# A nanobody against a PKD domain containing protein

The starting design was a 115-residue nanobody set against a PKD domain containing protein from Pseudomonadota, or possibly one domain of it. All structures here were modelled, and every effect on binding came from calculation rather than experiment.

Target sequence: MFRALGGGLIVNQGRKNVQSKIRRGIYRHYKGKRYEVLDVARHSESEEWLVVYRALYGDYGLWVRPVTLFLEPVATPEGEVPRFALEKAF

Starting nanobody: EVQLVESGGGLVQTGDSLRLSCAASGSDVSFAVMAWFRQAPGKQRELVARVSYNGRANYADFAKVRFTISRDTAKQTVYLQMSSLRPEDTAVYYCAVFDINGAYWGQGTQVTVSS

This is the structural model for those sequences.
Amino acid sequence: MFRALGGGLIVNQGRKNVQSKIRRGIYRHYKGKRYEVLDVARHSESEEWLVVYRALYGDYGLWVRPVTLFLEPVATPEGEVPRFALEKAF
Amino acid sequence: EVQLVESGGGLVQTGDSLRLSCAASGSDVSFAVMAWFRQAPGKQRELVARVSYNGRANYADFAKVRFTISRDTAKQTVYLQMSSLRPEDTAVYYCAVFDINGAYWGQGTQVTVSS
């Protein structure tokens, strides 16, 4: 892990790297519904990275999913796609 | 855009081992899911194995014991080590990358296992 700063604040290269690859924005789930990715977070016990996202339909519920599963391949009639794909970055 | 080049396929005998490699270029794939799929003649393409950014791997049932997926993030490369090969493993093996922009595919490498 890499740390650099003044005043005790450390820039977390792990967090910045994940944020740069799981960008905030509007994503399309493979079934067609849209979600907004708000941020990434670390699970306090497992320490794995989670995507924090909100449904843009229904009750606009807030969800989390491990990064390891957020982009997993899913079979569709049109071929294999990631479970979520970026539609518009913020 | 991600470009993928597979290598390591070929003709081998039942019981042999073979290592497939796939190099990614054009974009940083360090947080993407990298995967191997295969398609036998007359069959639908099927997942063999996938590996996440942190090295966590998942396998199809037929591959769990005999195949190992791994990645070298610095080289942007994913590998498939295949052991105890059988004629039913005969297929075109495809490298794939899944990132926030979509799915990217190599052209495939033929693996043929003779009895």

Residues are numbered sequentially along each chain, not by an antibody scheme. In the nanobody's CDR1, Asp28 formed a salt bridge with target Lys21, Phe31 lay against the helix bearing Asn17, Val18 and Lys21, and Val33 met Leu71. In CDR2, Arg50 and Arg56 paired with target Glu72 and Glu48, while Ser52 and Tyr53 rested on Thr68, the tyrosine also reaching Trp49 and Val67.

From CDR3, Phe98 covered target Pro73, Glu80, Val81 and Pro82. Ile100 nestled among Lys21, Ile22, Tyr27, Leu71 and Leu86, with a main-chain hydrogen bond to Leu86. Framework residues Phe37, Arg45 and Trp105 gathered around target Glu80. Every swap below was made in the nanobody.

Step 1. With p.Phe31Gly and p.Gly102Arg, computed binding fell far below that of the start. No reliable complex was predicted, so new contacts could not be read. Glycine removed the CDR1 ring that had covered target Val18 and its neighbours, while arginine added bulk and charge where CDR3 had only grazed Pro82. Either could have been responsible, and neither was kept.

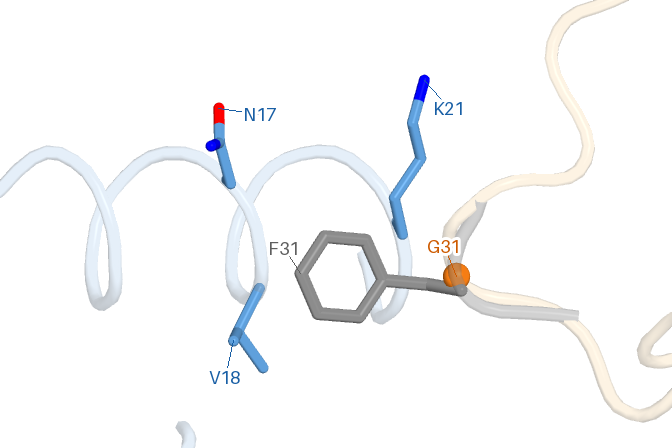
The swap p.Phe31Gly, overlaid on the earlier pose near Asn17, Val18 and Lys21, with the old side chain gray, the new orange and target residues blue. In every panel, a dashed line is a polar contact in that particular model; the text counts only contacts that most of the models share.

Step 2. The swap p.Ser52Ala gave a design expected to be a stronger binder than the start. In CDR2, serine had hydrogen-bonded to the backbone of target Thr68, and alanine gave up that bond while still resting against the threonine. A hydroxyl must shed water to enter an interface, and this bond may not have repaid the cost. The variant became the best design so far.

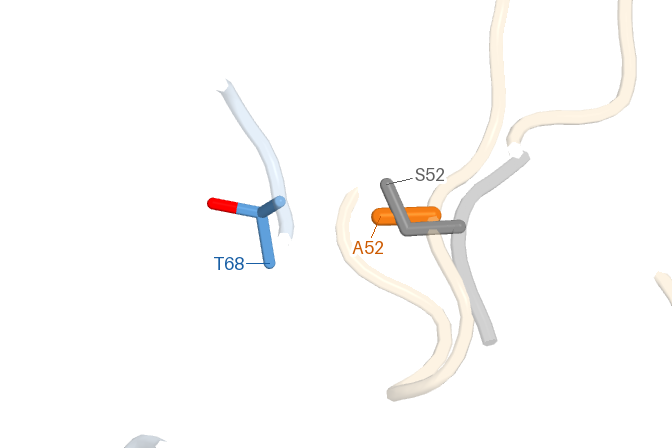
The swap p.Ser52Ala beside target Thr68.

Step 3. Combining p.Arg56Asn with p.Phe98Tyr sent computed binding sharply down from the best design so far. Neutral asparagine could not reproduce the CDR2 salt bridge to target Glu48. Tyrosine kept the CDR3 ring but brought a hydroxyl to the largely nonpolar patch around Pro73, Val81 and Pro82. The modelled placement was too uncertain to separate these effects, and both swaps were dropped.

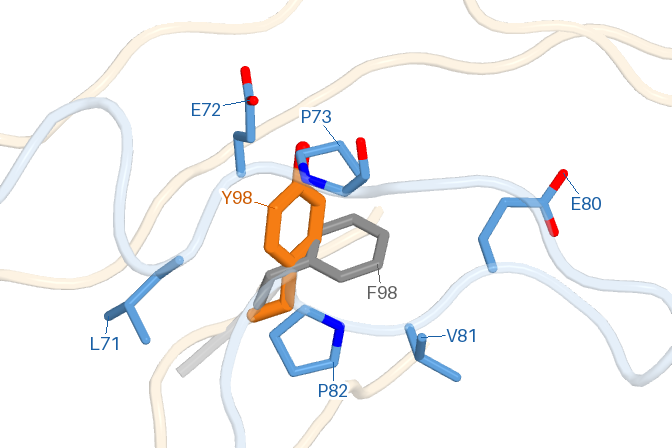
The swap p.Phe98Tyr, overlaid on the earlier pose near target Pro73, Glu80, Val81 and Pro82.

Step 4. A variant carrying p.Phe98Tyr and p.Asn101Val was expected to be a much weaker binder and was set aside. It had no dependable pose. Asn101 in CDR3 had only brushed target Leu86, though a branched valine could have altered the loop's shape. A second loss involving Tyr98 cast suspicion on its hydroxyl, without isolating it.

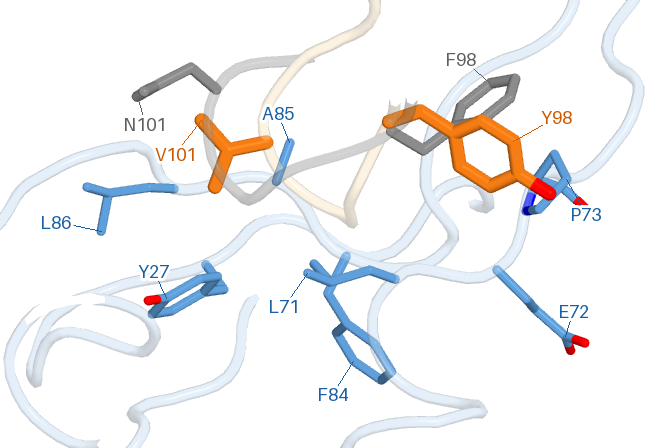
The swaps p.Phe98Tyr and p.Asn101Val, overlaid on the earlier pose near target Pro73 and Leu86.

Step 5. After p.Phe98Asn and p.Gly102Asn, computed binding dropped steeply. A small polar amide at position 98 would cover the target's prolines and Val81 poorly, and replacing Gly102 may have restricted the CDR3 backbone. These remained inferences, since the nanobody could not be placed with assurance. The pair was discarded.

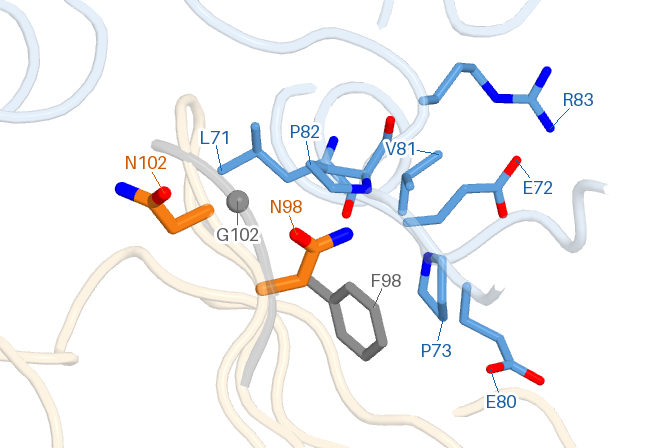
The swaps p.Phe98Asn and p.Gly102Asn, overlaid on the earlier pose near target Pro73, Val81 and Pro82.

Step 6. The swaps p.Phe31Tyr and p.Tyr53Pro lowered computed binding greatly and were not retained. In the best design so far, Phe31 lay on target Gln13, Val18 and Lys21, and Tyr53 spanned Val11, Trp49, Val67 and Thr68. Proline removed that broad ring and would have constrained CDR2, while tyrosine made position 31 longer and more polar. No trustworthy complex showed which mattered more.

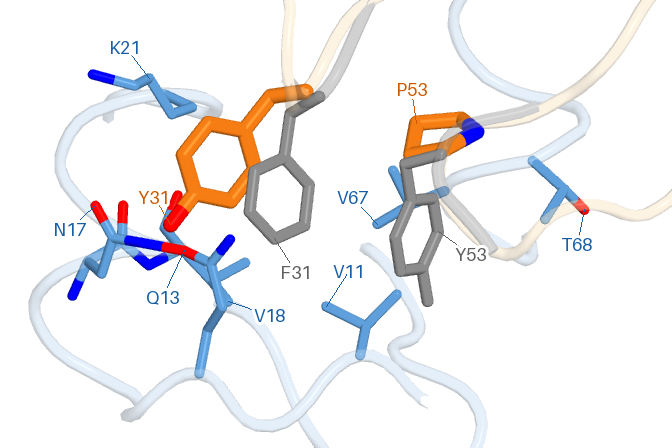
The swaps p.Phe31Tyr and p.Tyr53Pro, overlaid on the earlier pose near target Gln13, Val18, Lys21, Val67 and Thr68.

Step 7. Together, p.Gly55Arg and p.Ile100Gln produced what was expected to be a far weaker binder. Ile100 had sat against target Tyr27, Leu71 and Leu86, a greasy setting that would offer little to glutamine's amide. Gly55 had no persistent target contact, but its flexibility may have served the CDR2 turn. The binding arrangement was unresolved, and neither swap went forward.

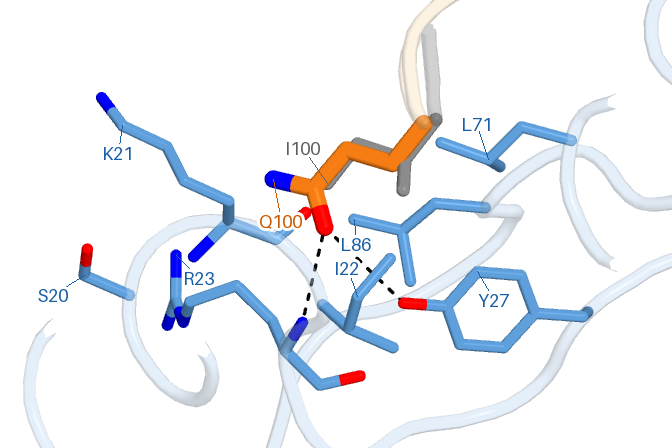
The swap p.Ile100Gln near target Tyr27, Leu71 and Leu86.

Step 8. Computed binding went down heavily with p.Arg50Lys and p.Ile100Trp. Lysine preserved the positive charge that had paired CDR2 with target Glu72. Tryptophan was hydrophobic but much larger than isoleucine, and may have crowded Tyr27 and Leu86 or disturbed the main-chain hydrogen bond there. No credible pose emerged to test this, and the variant was abandoned.

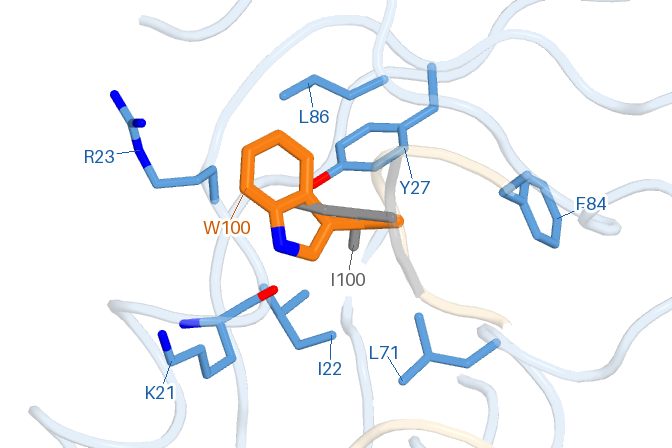
The swap p.Ile100Trp near target Tyr27, Leu71 and Leu86.

Step 9. On its own, p.Asn54Phe made computed binding plunge. This CDR2 asparagine had only skimmed target Gly8, Leu9, Val11 and Thr68, and the variant yielded no firm complex, so the contacts did not explain the loss. Asparagine readily adopts turn conformations and may have been shaping the loop. It stayed in place.

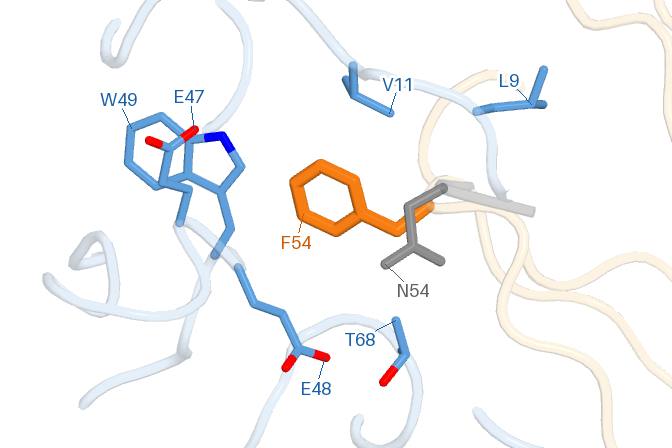
The swap p.Asn54Phe, overlaid on the earlier pose near target Leu9, Val11 and Thr68.

Step 10. The design with p.Asn54Ser and p.Ile100Asp was expected to bind much more weakly and was passed over. Aspartate would have put a negative charge against the target's Tyr27, Leu71 and Leu86, a costly place to bury one. Serine, however, also changed the CDR2 turn, and with no settled pose the loss could not be assigned to either.

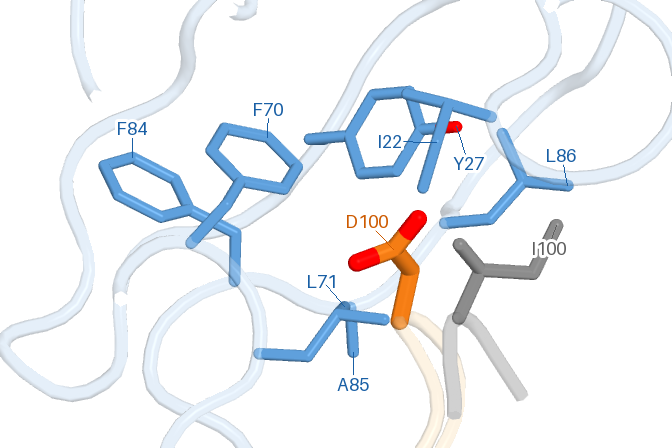
The swap p.Ile100Asp, overlaid on the earlier pose near target Tyr27, Leu71 and Leu86.

Step 11. With p.Phe31Leu and p.Arg50Lys, computed binding went up. Leucine met the same target residues as phenylalanine had, Gln13, Val18 and Lys21, and lysine kept both the salt bridge to Glu72 and the contact with Pro73. Elsewhere, nanobody Ile100 lost touch with Leu71. The contacts did not account for the gain, and neither swap could be credited alone, though lysine's acceptance here pointed to tryptophan as the likelier problem in step 8. Both swaps joined Ala52 in the best design so far.

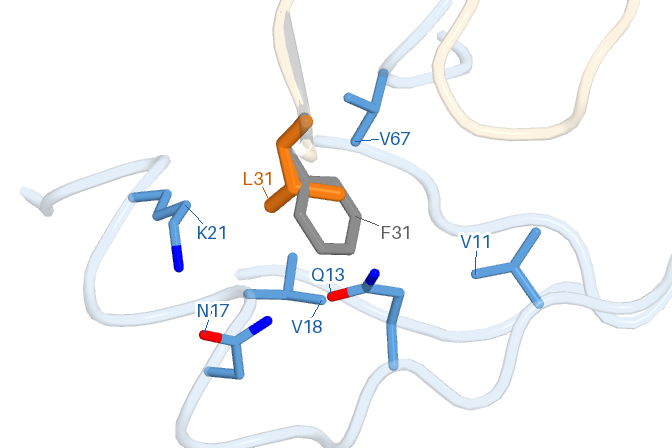
The swap p.Phe31Leu beside target Gln13, Val18 and Lys21.

Step 12. The single swap p.Tyr53Phe cut computed binding severely. In the best design so far, this CDR2 tyrosine lay against target Trp49 and hydrogen-bonded to its backbone. Phenylalanine still met Gln13, Val67 and Thr68 but lost both links to Trp49. The interface also shifted: nanobody Val33 gained Pro73, Phe37 lost it, and Ile100 regained Leu71. The hydroxyl probably helped seat the loop, and tyrosine was retained.

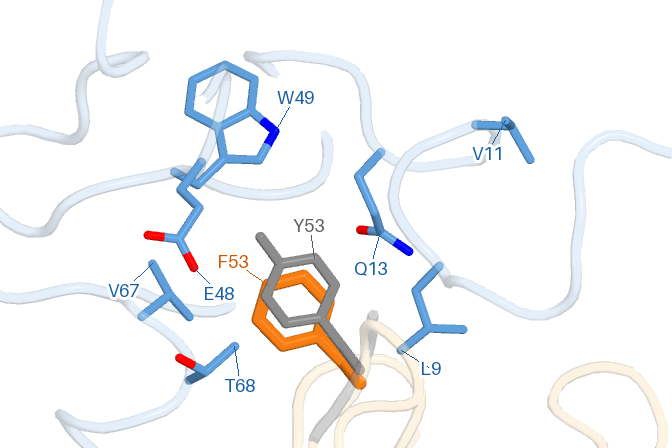
The swap p.Tyr53Phe near target Gln13, Trp49, Val67 and Thr68.

Step 13. Tested alone, p.Asn54Ser was expected to give a far weaker binder, with no clearly defined complex. Asn54 had made only glancing contact with target Leu9, Val11, Glu48 and Thr68. A small polar replacement had now fared as poorly as a large aromatic one, suggesting a need for asparagine itself, perhaps to shape CDR2. The result also meant that step 10 could not be blamed on aspartate alone. Asn54 remained.

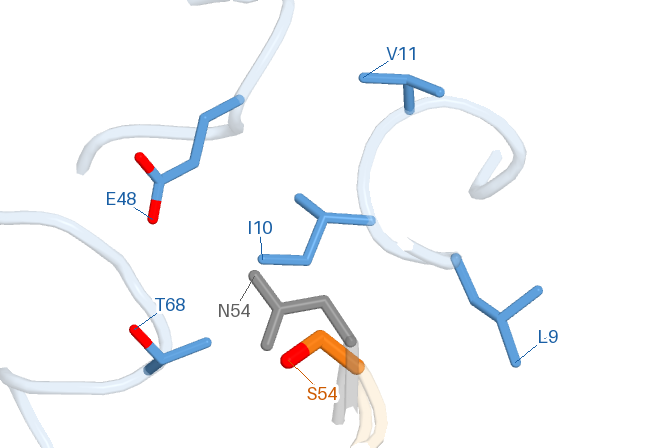
The swap p.Asn54Ser near target Leu9, Val11, Glu48 and Thr68.

Step 14. A large fall in computed binding followed p.Phe98Thr. The variant had no convincing pose, but this time the loss belonged to position 98 alone. Short, polar threonine probably could not replace the flat ring spread across target Pro73, Glu80, Val81 and Pro82, and aromatic faces stack well against prolines. Phenylalanine was kept.

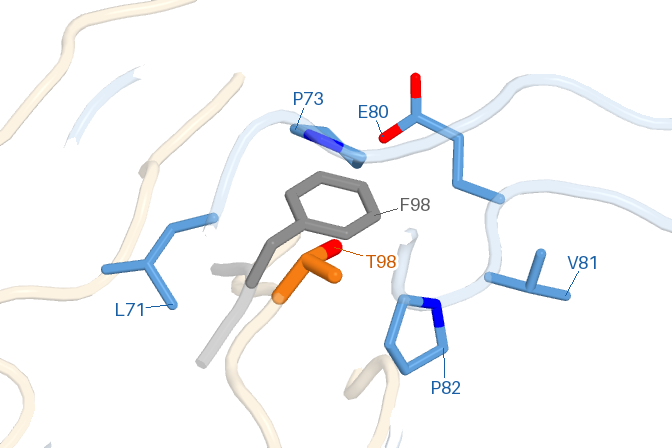
The swap p.Phe98Thr near target Pro73, Glu80, Val81 and Pro82.

Step 15. Pairing p.Tyr53Leu with p.Phe98Leu drove computed binding far down and left the nanobody's placement in doubt. Leucine could offer neither the hydrogen bond to target Trp49 nor a flat face for the proline patch. Hydrophobic character alone apparently did not suffice at one or both sites, and the swaps were dropped.

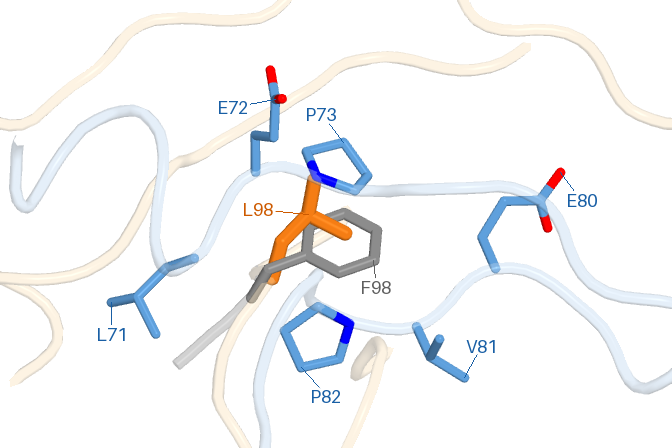
The swap p.Phe98Leu, overlaid on the earlier pose near target Pro73, Glu80, Val81 and Pro82.

Step 16. The swaps p.Val33Ala and p.Asn101His gave a design expected to be a stronger binder than the best design so far. In CDR1, valine had pressed on target Leu71, whereas alanine only lightly met Leu71, Glu72 and Pro73. In CDR3, histidine brushed Leu86 as asparagine had. Nanobody Phe37 lost its contact with Pro73, and Tyr53 no longer lay against Trp49. A smaller residue 33 may have let the surfaces settle differently, but the contacts did not explain the gain or single out a swap. Both were kept.

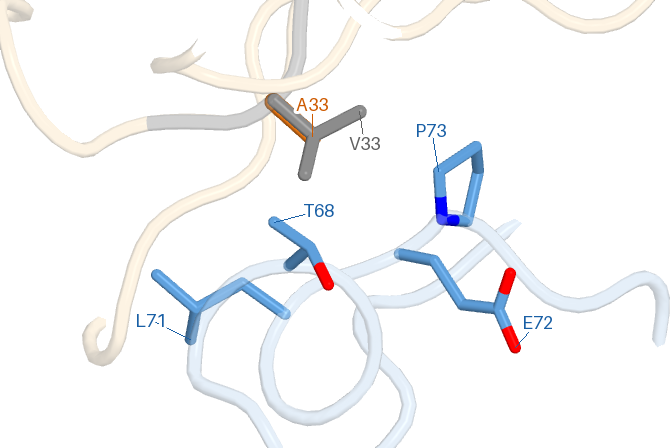
The swap p.Val33Ala near target Leu71, Glu72 and Pro73.

This last variant was the best design overall, carrying p.Phe31Leu, p.Val33Ala, p.Arg50Lys, p.Ser52Ala and p.Asn101His. Its interface was predicted with confidence, and it was expected to be a far stronger binder than the start.

Final nanobody: EVQLVESGGGLVQTGDSLRLSCAASGSDVSLAAMAWFRQAPGKQRELVAKVAYNGRANYADFAKVRFTISRDTAKQTVYLQMSSLRPEDTAVYYCAVFDIHGAYWGQGTQVTVSS

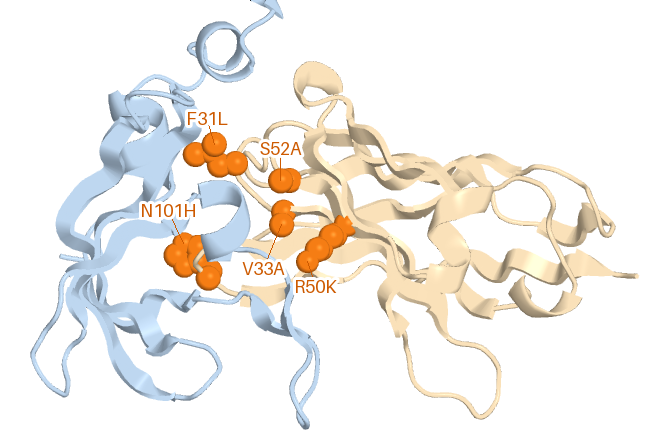
The whole final complex, with the target pale blue, the nanobody pale orange and the side chains that differ from the start as orange spheres.

Against this target, the predictions favored an interface carried by nanobody Phe98 on the Pro73, Val81 and Pro82 patch, Tyr53 on Gln13, Val67 and Thr68, and Ile100 among Ile22, Arg23, Tyr27 and Leu86, with its main-chain bond to Leu86. Tyrosine outperformed phenylalanine at position 53, although its links to Trp49 were absent from the final model. Complementary charges accompanied these anchors: nanobody Asp28 faced Lys21, Arg45 faced Glu80, and Lys50 faced Glu72. Modest nonpolar side chains suited positions 31, 33 and 52, though only Ala52 was shown to help by itself.

The predictions argued against replacing Phe98, removing the Tyr53 hydroxyl, or changing Asn54 despite its slight contact with the target. They also disfavored polar, charged or oversized residues at position 100, on the weaker evidence of paired swaps.